# Fitting a minibinder to a DUF218 domain

The surface this binder covers is a largely hydrophobic patch of helices, strand and loop, rimmed with charged side chains. It belongs to a DUF218 domain-containing protein from the Parcubacteria group, and the binder is a three-helix miniprotein of 63 residues. Every structure here, and every verdict on binding, comes from computation and not from measurement.

Target: MADAIFVHGWGDLHDEMIELTARVYTESKAKFILLNGAKEYEIGAPGFEYWKEGLIKKHQIPPESVTGIGPASNTLIEAKGLKQFTEEKKISSIIIISVPQHIVRAFLTDLGVISQGQPNVRLYPKSLKKVDWAAPITVHNLSGANENTTRLGRLAAELVRILDYRKRMEGGDTNFIIASPKEGLAHLENET

Starting binder: MSDEEESDEEFAEALKVLIKVLASGESDDEEDRKERKKFIRKLRNLKKPKGKTLAEIVEEVEK

Predicted starting complex, target first:
């Protein structure tokens, strides 16, 4: 049971993630499926219109349930848009959906942003349970170049980025809002 | 606690978040579940080495 579903559409496996999102919608009785309104979520990845069409036409989700926020150019801006929506609609529980390699940073970013104003909102991160962690994917490295890596390699990069953002935020940079992994664990272990 | 030790602890905690996400819900069968748990345990032992590039981290994790 959740009031809304928020999807961070970054990464890959978009058809599988759309199917997961539709299944979660049916099971959770959520009123809203929130998507980033951007035309392209990542270089070479489909965006809002592709996701909306898949949910509505392929999986028969009511169009009134699918809402775009943003567009948002990064995970932090997505989380800020989510915060605004949850305040306006008085939402108290949200399922956070992202691909397995991104779900931790997505969840911690949403938690960090939302808990600043709505500390009682419950977040439930969900992702695909089975993926090929050895699968090749392309990432932008810290120098800005494209590098071939694996899904596991992308996970490692995502985790390093969490730590970097935590360090920048703790150093006083207010442009880096993200919950600590310890706060995330506490959130997942506390059902109240 | 030094900055390096604190960073290693946070990295391990982030991996634990992932493990909780992947471990929740249904599993296919006992053999798939055992393989998934072995993979997840390898992730729990992963530490962020100081000064490594993204490529170096990927190479180390895939060993």
């Amino acid at each position: 049971m959740a009031d809304a579903i928020f999807v961070h559409g970054w990464g890959d496996l978009h058809d599988e993630m759309i199917e997961l999102t539709a299944r979660v919608y049916t099971e959770s009785k959520a009123k809203f499926i929130l998507l980033n309104g951007a035309k392209e979520y990542e270089i070479g990845a489909p965006g809002f219109e592709y996701w909306k069409e898949g949910l509505i036409k392929k999986h028969q989700i009511p169009p009134e349930s699918v809402t775009g926020i943003g567009p948002a150019s990064n995970t932090l801006i997505e989380a800020k848009g989510l915060k605004q929506f949850t305040e306006e609609k008085k939402i108290s529980s949200i399922i956070i959906i992202s691909v397995p390699q991104h779900i931790v940073r997505a969840f911690l970013t949403d938690l960090g942003v939302i808990s600043q104003g709505q500390p009682n909102v419950r977040l439930y991160p969900k992702s695909l349970k089975k993926v090929d962690w050895a699968a090749p994917i392309t990432v932008h490295n810290l120098s800005g170049a494209n590098e071939n890596t694996t899904r596991l390699g992308r996970l490692a990069a995502e985790l390093v980025r969490i730590l970097d953002y935590r360090k920048r935020m703790e150093g006083g940079d207010t442009n880096f809002i993200i919950a600590s992994p310890k706060e995330g664990l506490a959130h997942l272990e506390n059902e109240t | 606690m030094s900055d390096e030790e604190e960073s290693d602890e946070e990295f391990a905690e982030a991996l634990k978040v992932l493990i909780k996400v992947l471990a929740s819900g249904e599993s296919d069968d006992e053999e798939d579940r055992k393989e998934r748990k072995k993979f997840i345990r390898k992730l729990r032992n992963l530490k962020k080495p100081k000064g490594k590039t993204l490529a170096e981290i990927v190479e180390e994790v895939e060993k």

In the starting model, helix 1 lays F11, L15, V17, L18 and V21 across the patch, which includes the target's V104, F107, L159, L163 and L185. The binder's F39, in helix 2, and V61, in helix 3, both reach target L152.

1. What happens with E10D and L22I, both in helix 1? The mutant is predicted to bind more weakly. E10 forms a salt bridge with target R166 and rests on L163 and P181, whereas the shorter aspartate keeps only L163. I22 gives up the leucine's faint contacts, and the binder's S24 loses its hydrogen bond to the backbone of target K129. Lost reach at position 10 is a plausible cause, though either edit could contribute.

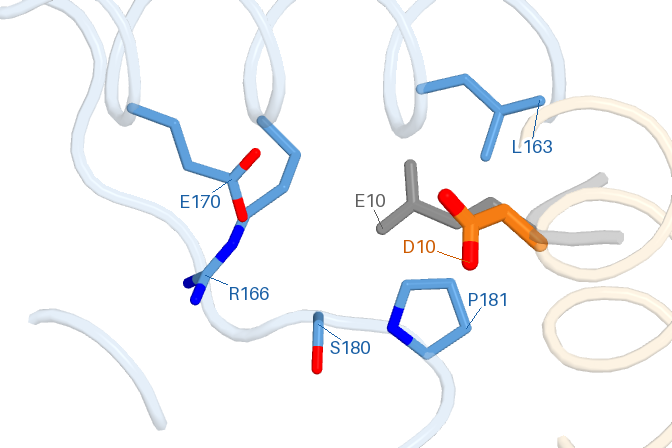
E10D beside target L163, R166, E170, S180 and P181, with the old side chain gray, the new one orange and target residues blue. Each close-up shows one of several predicted models, with close polar atoms joined by dashes; only those that persist from model to model count as bonds in the text.

2. What about K20N, L43F and V61P, one in each helix? Predicted binding is essentially unchanged. The pose shifts, N20 lacks the lysine's salt bridge to target E189, and P61 leaves target L152 and A156. Meanwhile the larger F43 settles against target W133, L152 and L155, so gains and losses may cancel. The starting design stays.

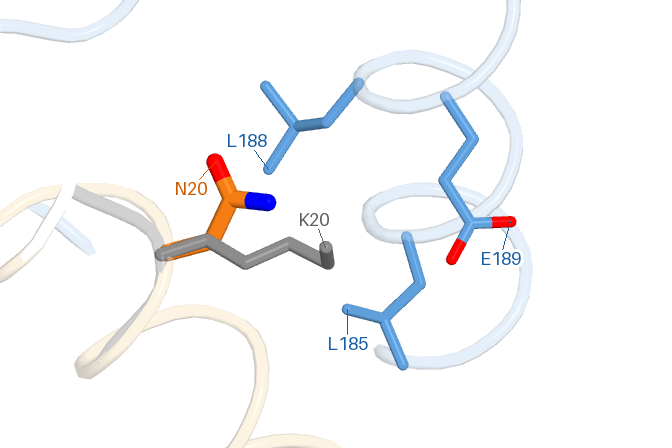
K20N with target L185, L188 and E189.

3. How does the binder take E13K in helix 1 with F39L in helix 2? Predicted binding is improved, and this mutant becomes the running best. Yet K13 leaves target P181, K182 and L185, and L39 trades the ring's contacts with target W133 and L152 for a graze of L159. The binder repositions, bringing its L43 onto target L152 and A156. The benefit may come from that new seating, since both edited residues lose contact.

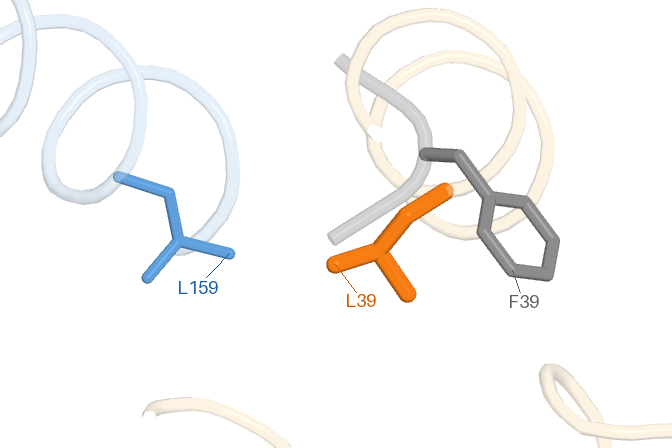
F39L near target L159, with the old binder laid onto the new pose.

4. What follows from L43R in helix 2 and P49Y in the loop after it? The modelled interaction gets much weaker. L43 sits on target L152, L155 and A156, and P49 on W133, A134 and L152, but neither replacement holds a steady contact. A charged arginine is a poor match for such nonpolar surface, and tyrosine is bulkier than proline and lacks its backbone constraint, so both are suspects.

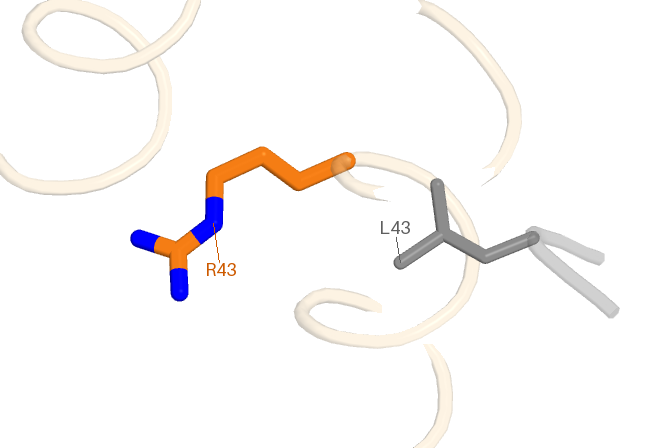
L43R, with the old binder laid onto the new pose and no target residue near enough to draw.

5. Where do E6K, S7D and S24K, all in helix 1, take us? They are predicted to improve binding, and all three enter the running best. S7 already lies against target K129, and D7 keeps that contact while adding a salt bridge. Positions 6 and 24 have no steady partner before or after. The new charge pair is the likeliest explanation, although it is not tested alone.

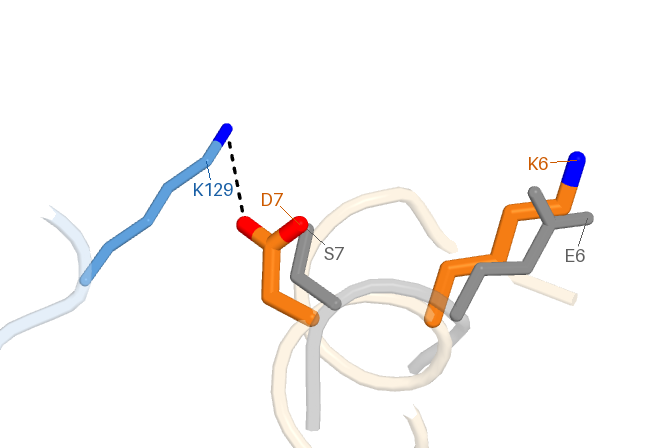
S7D and E6K with target K129.

6. And E4S with E26Y, toward opposite ends of helix 1? Predicted binding is reduced. The binder's E4 has a salt bridge to target R23, which serine cannot make. E26 lies on target P181 and K182 and hydrogen-bonds to the K182 backbone. In a shifted pose, Y26 instead meets target L163, R166 and E170, with a hydrogen bond to E170. These new contacts apparently do not repay what is lost.

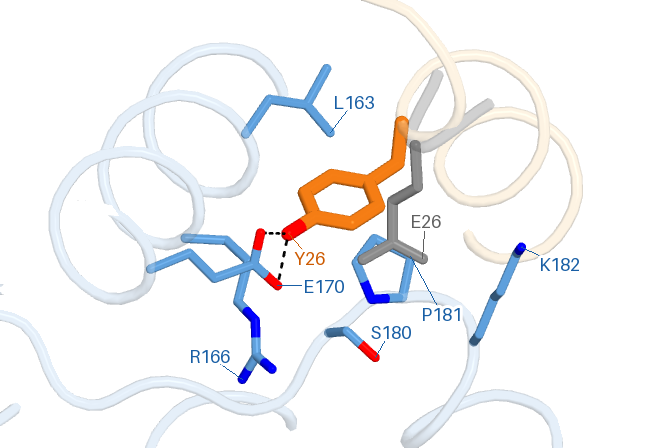
E26Y among target L163, R166, E170, S180, P181 and K182.

7. What comes of L15Y in helix 1 and K52E in the loop before helix 3? This mutant is predicted to bind far more weakly. L15 fits against target V104, P125 and L188, while K52 hydrogen-bonds to W133 through the backbone. The binder adopts another pose, in which neither new residue has a steady contact. Tyrosine may be too large and polar for the leucine's place, though the charge reversal could also matter.

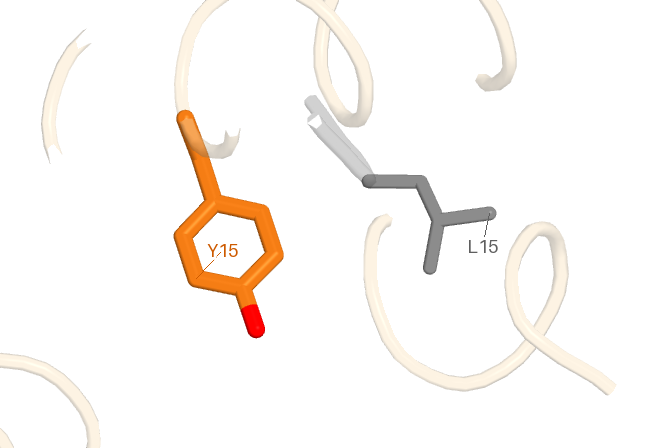
L15Y, with the old binder laid onto the new pose and no target residue in drawing range.

8. How do the neighbouring helix 1 edits L22P and A23K fare? They are predicted to impair binding severely. In the running best, L22 is well embedded among target L159, I162, L163 and P181, and the binder's A23 lies against P181 and K182. All of these contacts disappear. Proline lacks the amide hydrogen a helix needs and may distort this stretch, while lysine puts a long positive side chain where alanine faced target K182.

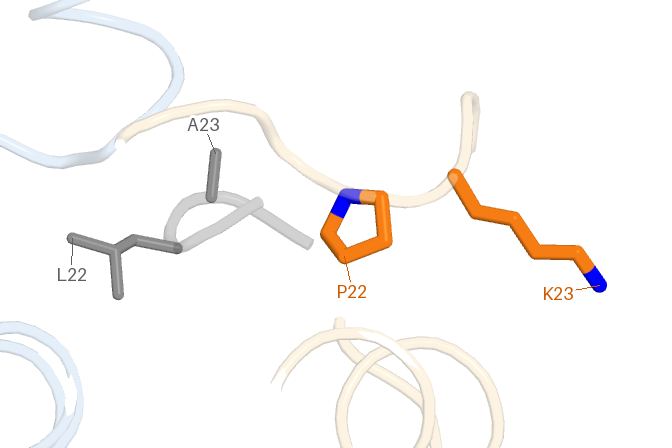
L22P and A23K, with the old binder laid onto the new pose and no target residue close enough to show.

9. What if the edits are A23E and K52M? Predicted binding is weaker. The binder sits differently, with E23 away from target P181 and K182 and just brushing K129, and M52 lacking the backbone bond to target W133. Mutants with either charge at position 23 lose ground, which suggests that small size matters there, though each carries a second edit.

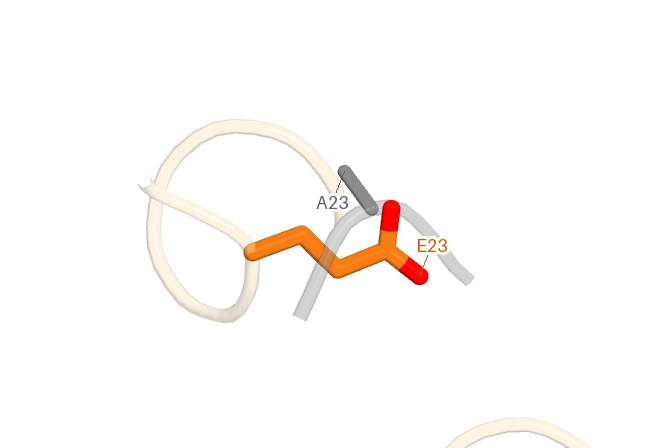
A23E, with the old binder laid onto the new pose and no target residue near enough to draw.

10. What do K13E and L22M do in helix 1? The modelled interaction gets stronger, and the running best takes both. Position 13 regains its original glutamate, with no steady target contact either way. M22 keeps target L159, L163 and P181 but lets go of I162. Elsewhere, binder E10 gains a salt bridge to target K129 and binder I57 reaches L152, while E4 loses its bridge to target R23. Flexible methionine may let the binder settle better, but the contacts do not decide between the edits.

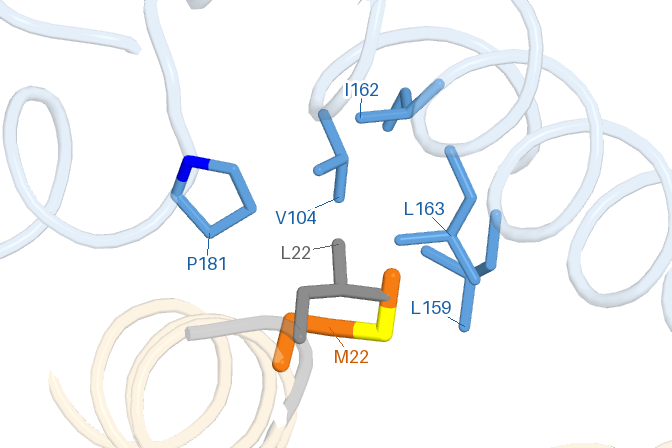
L22M with target V104, L159, I162, L163 and P181.

11. What is the effect of L15F with K24S, also in helix 1? Predicted binding is sharply reduced. As the pose shifts, F15 leaves the leucine's place on target P125 and only skims L159, and S24 grazes K129. The binder's E10 loses its salt bridge, and its I19 comes off target V104. As with tyrosine, an aromatic ring may fit position 15 poorly, although K24S cannot be cleared.

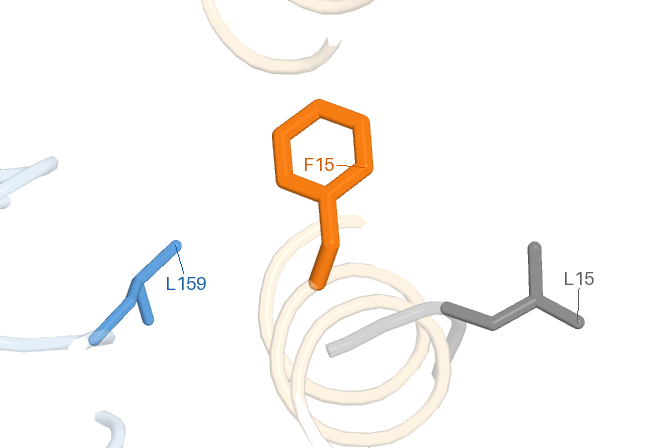
L15F near target L159, with the old binder laid onto the new pose.

12. How about F11L and V21I in helix 1, with E35A in helix 2? Predicted binding is far weaker. F11 lies on target K126 and S127, but in the mutant's different pose L11 meets L159. I21 touches target I103 and P125, where V21 had no steady partner, and position 35 makes no contact before or after. These new hydrophobic contacts seem to reflect a rearranged binder more than an improved fit.

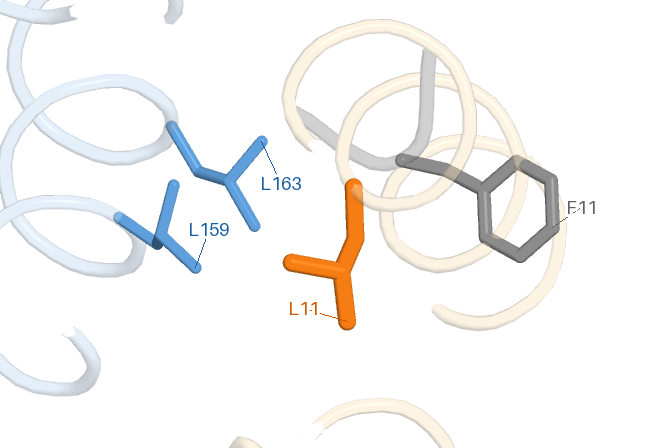
F11L with target L159 and L163, the old binder laid onto the new pose.

13. What happens when L15F and K24S are combined with E35A? The mutant is predicted to bind much more weakly than the running best. The pose changes, F15 has no steady contact, and S24 hydrogen-bonds to the backbone of target K129, as it did in the starting design. A35 stays clear of the target and does not rescue the pair from mutant 11.

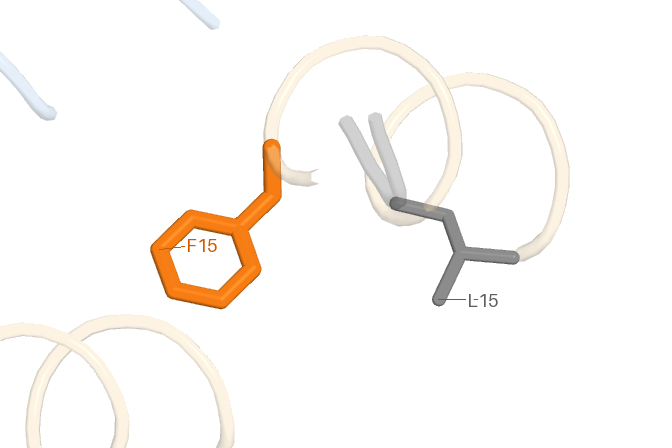
L15F, with the old binder laid onto the new pose and no target residue in drawing range.

14. And V21I with E35A, keeping F11? Predicted binding is greatly reduced, so the drop in mutant 12 does not require F11L. I21 again lands on target I103 and P125 in another pose, much as V21 did at the start, while A35 touches nothing on the target. Neither position contacts the target steadily in the running best, so the edits may act by favoring a competing arrangement.

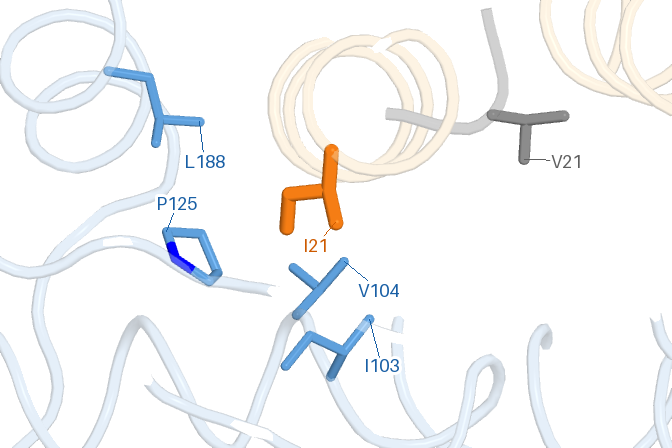
V21I with target I103, V104, P125 and L188, the old binder laid onto the new pose.

15. What do we get from E10T in helix 1 and R44Y in helix 2? The pair is predicted to impair binding. Threonine cannot keep the salt bridge from E10 to target K129, and in a changed pose it lies on target L163 and P181. Y44 loses the arginine's light touch on target A156 and V160. The missing bridge is one candidate cause, but the whole binder has also moved.

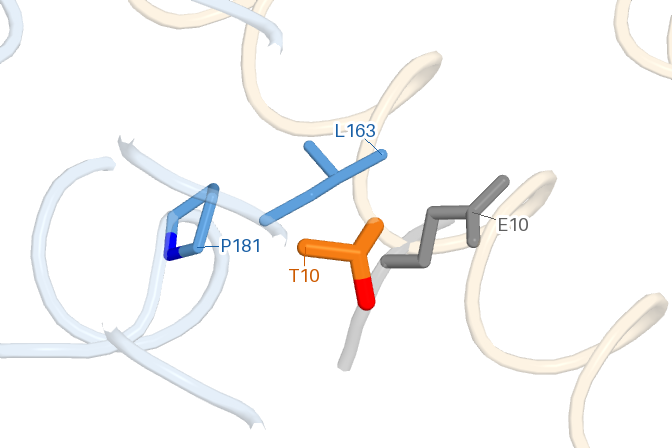
E10T with target L163 and P181, the old binder laid onto the new pose.

16. What of D7Q, E10Q and E26L, all in helix 1? Predicted binding is about the same, and the running best stands. The neutral glutamines give up their salt bridges to target K129, but the binder's D8 switches from target R23 to K129. L26 loses the hydrogen bond to the K182 backbone while resting on target L163, R166, K167 and P181. Compensation seems likely, and the E10 bridge evidently is not indispensable.

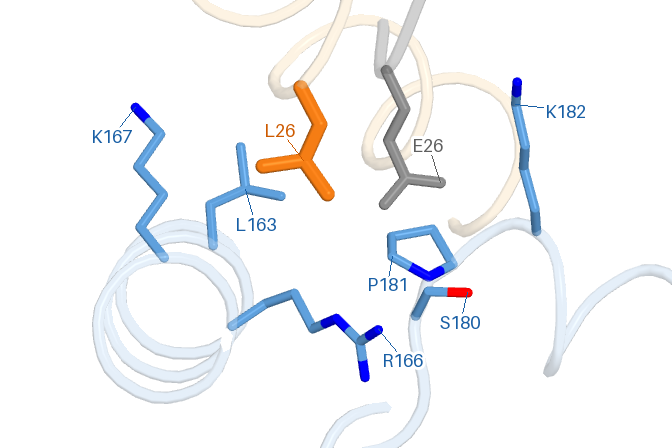
E26L among target L163, R166, K167, S180, P181 and K182.

The best design overall is mutant 10, which carries E6K, S7D, L22M, S24K and F39L. It is predicted to bind far more tightly than the start, and its modelled interface is a confident one.

Final binder: MSDEEKDDEEFAEALKVLIKVMAKGESDDEEDRKERKKLIRKLRNLKKPKGKTLAEIVEEVEK

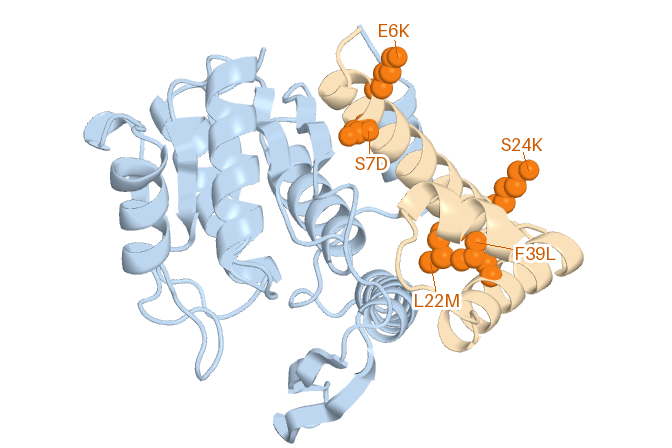
The final complex, with the target pale blue, the binder pale orange and side chains that differ from the start as orange spheres.

So what does this target want from a binder? The predictions favor a helix with aliphatic side chains along the central patch: L15 on target P125, I19 on V104, F107, P181 and L185, and M22 on L159, L163 and P181. A small A23 fits against target P181 and K182, and F11 covers K126 and S127. A second hydrophobic group, the binder's I40, L43, L46, P49, L54 and I57, covers the surface around target W133, L152, L155 and L159.

At the rim, the models favor acidic residues near the start of helix 1, with D7 and E10 facing target K129 and D8 facing R23 and K126, although individual bridges appear replaceable. Binder K16 pairs with target E191, and binder E26 and K52 supply hydrogen bonds to K182 and W133.

The predictions argue against aromatics at position 15, proline at 22, long charged residues at 23 and arginine at 43, with the caution that each came alongside another edit. They also disfavor V21I with E35A, a reminder that positions outside the interface can change how the whole binder sits.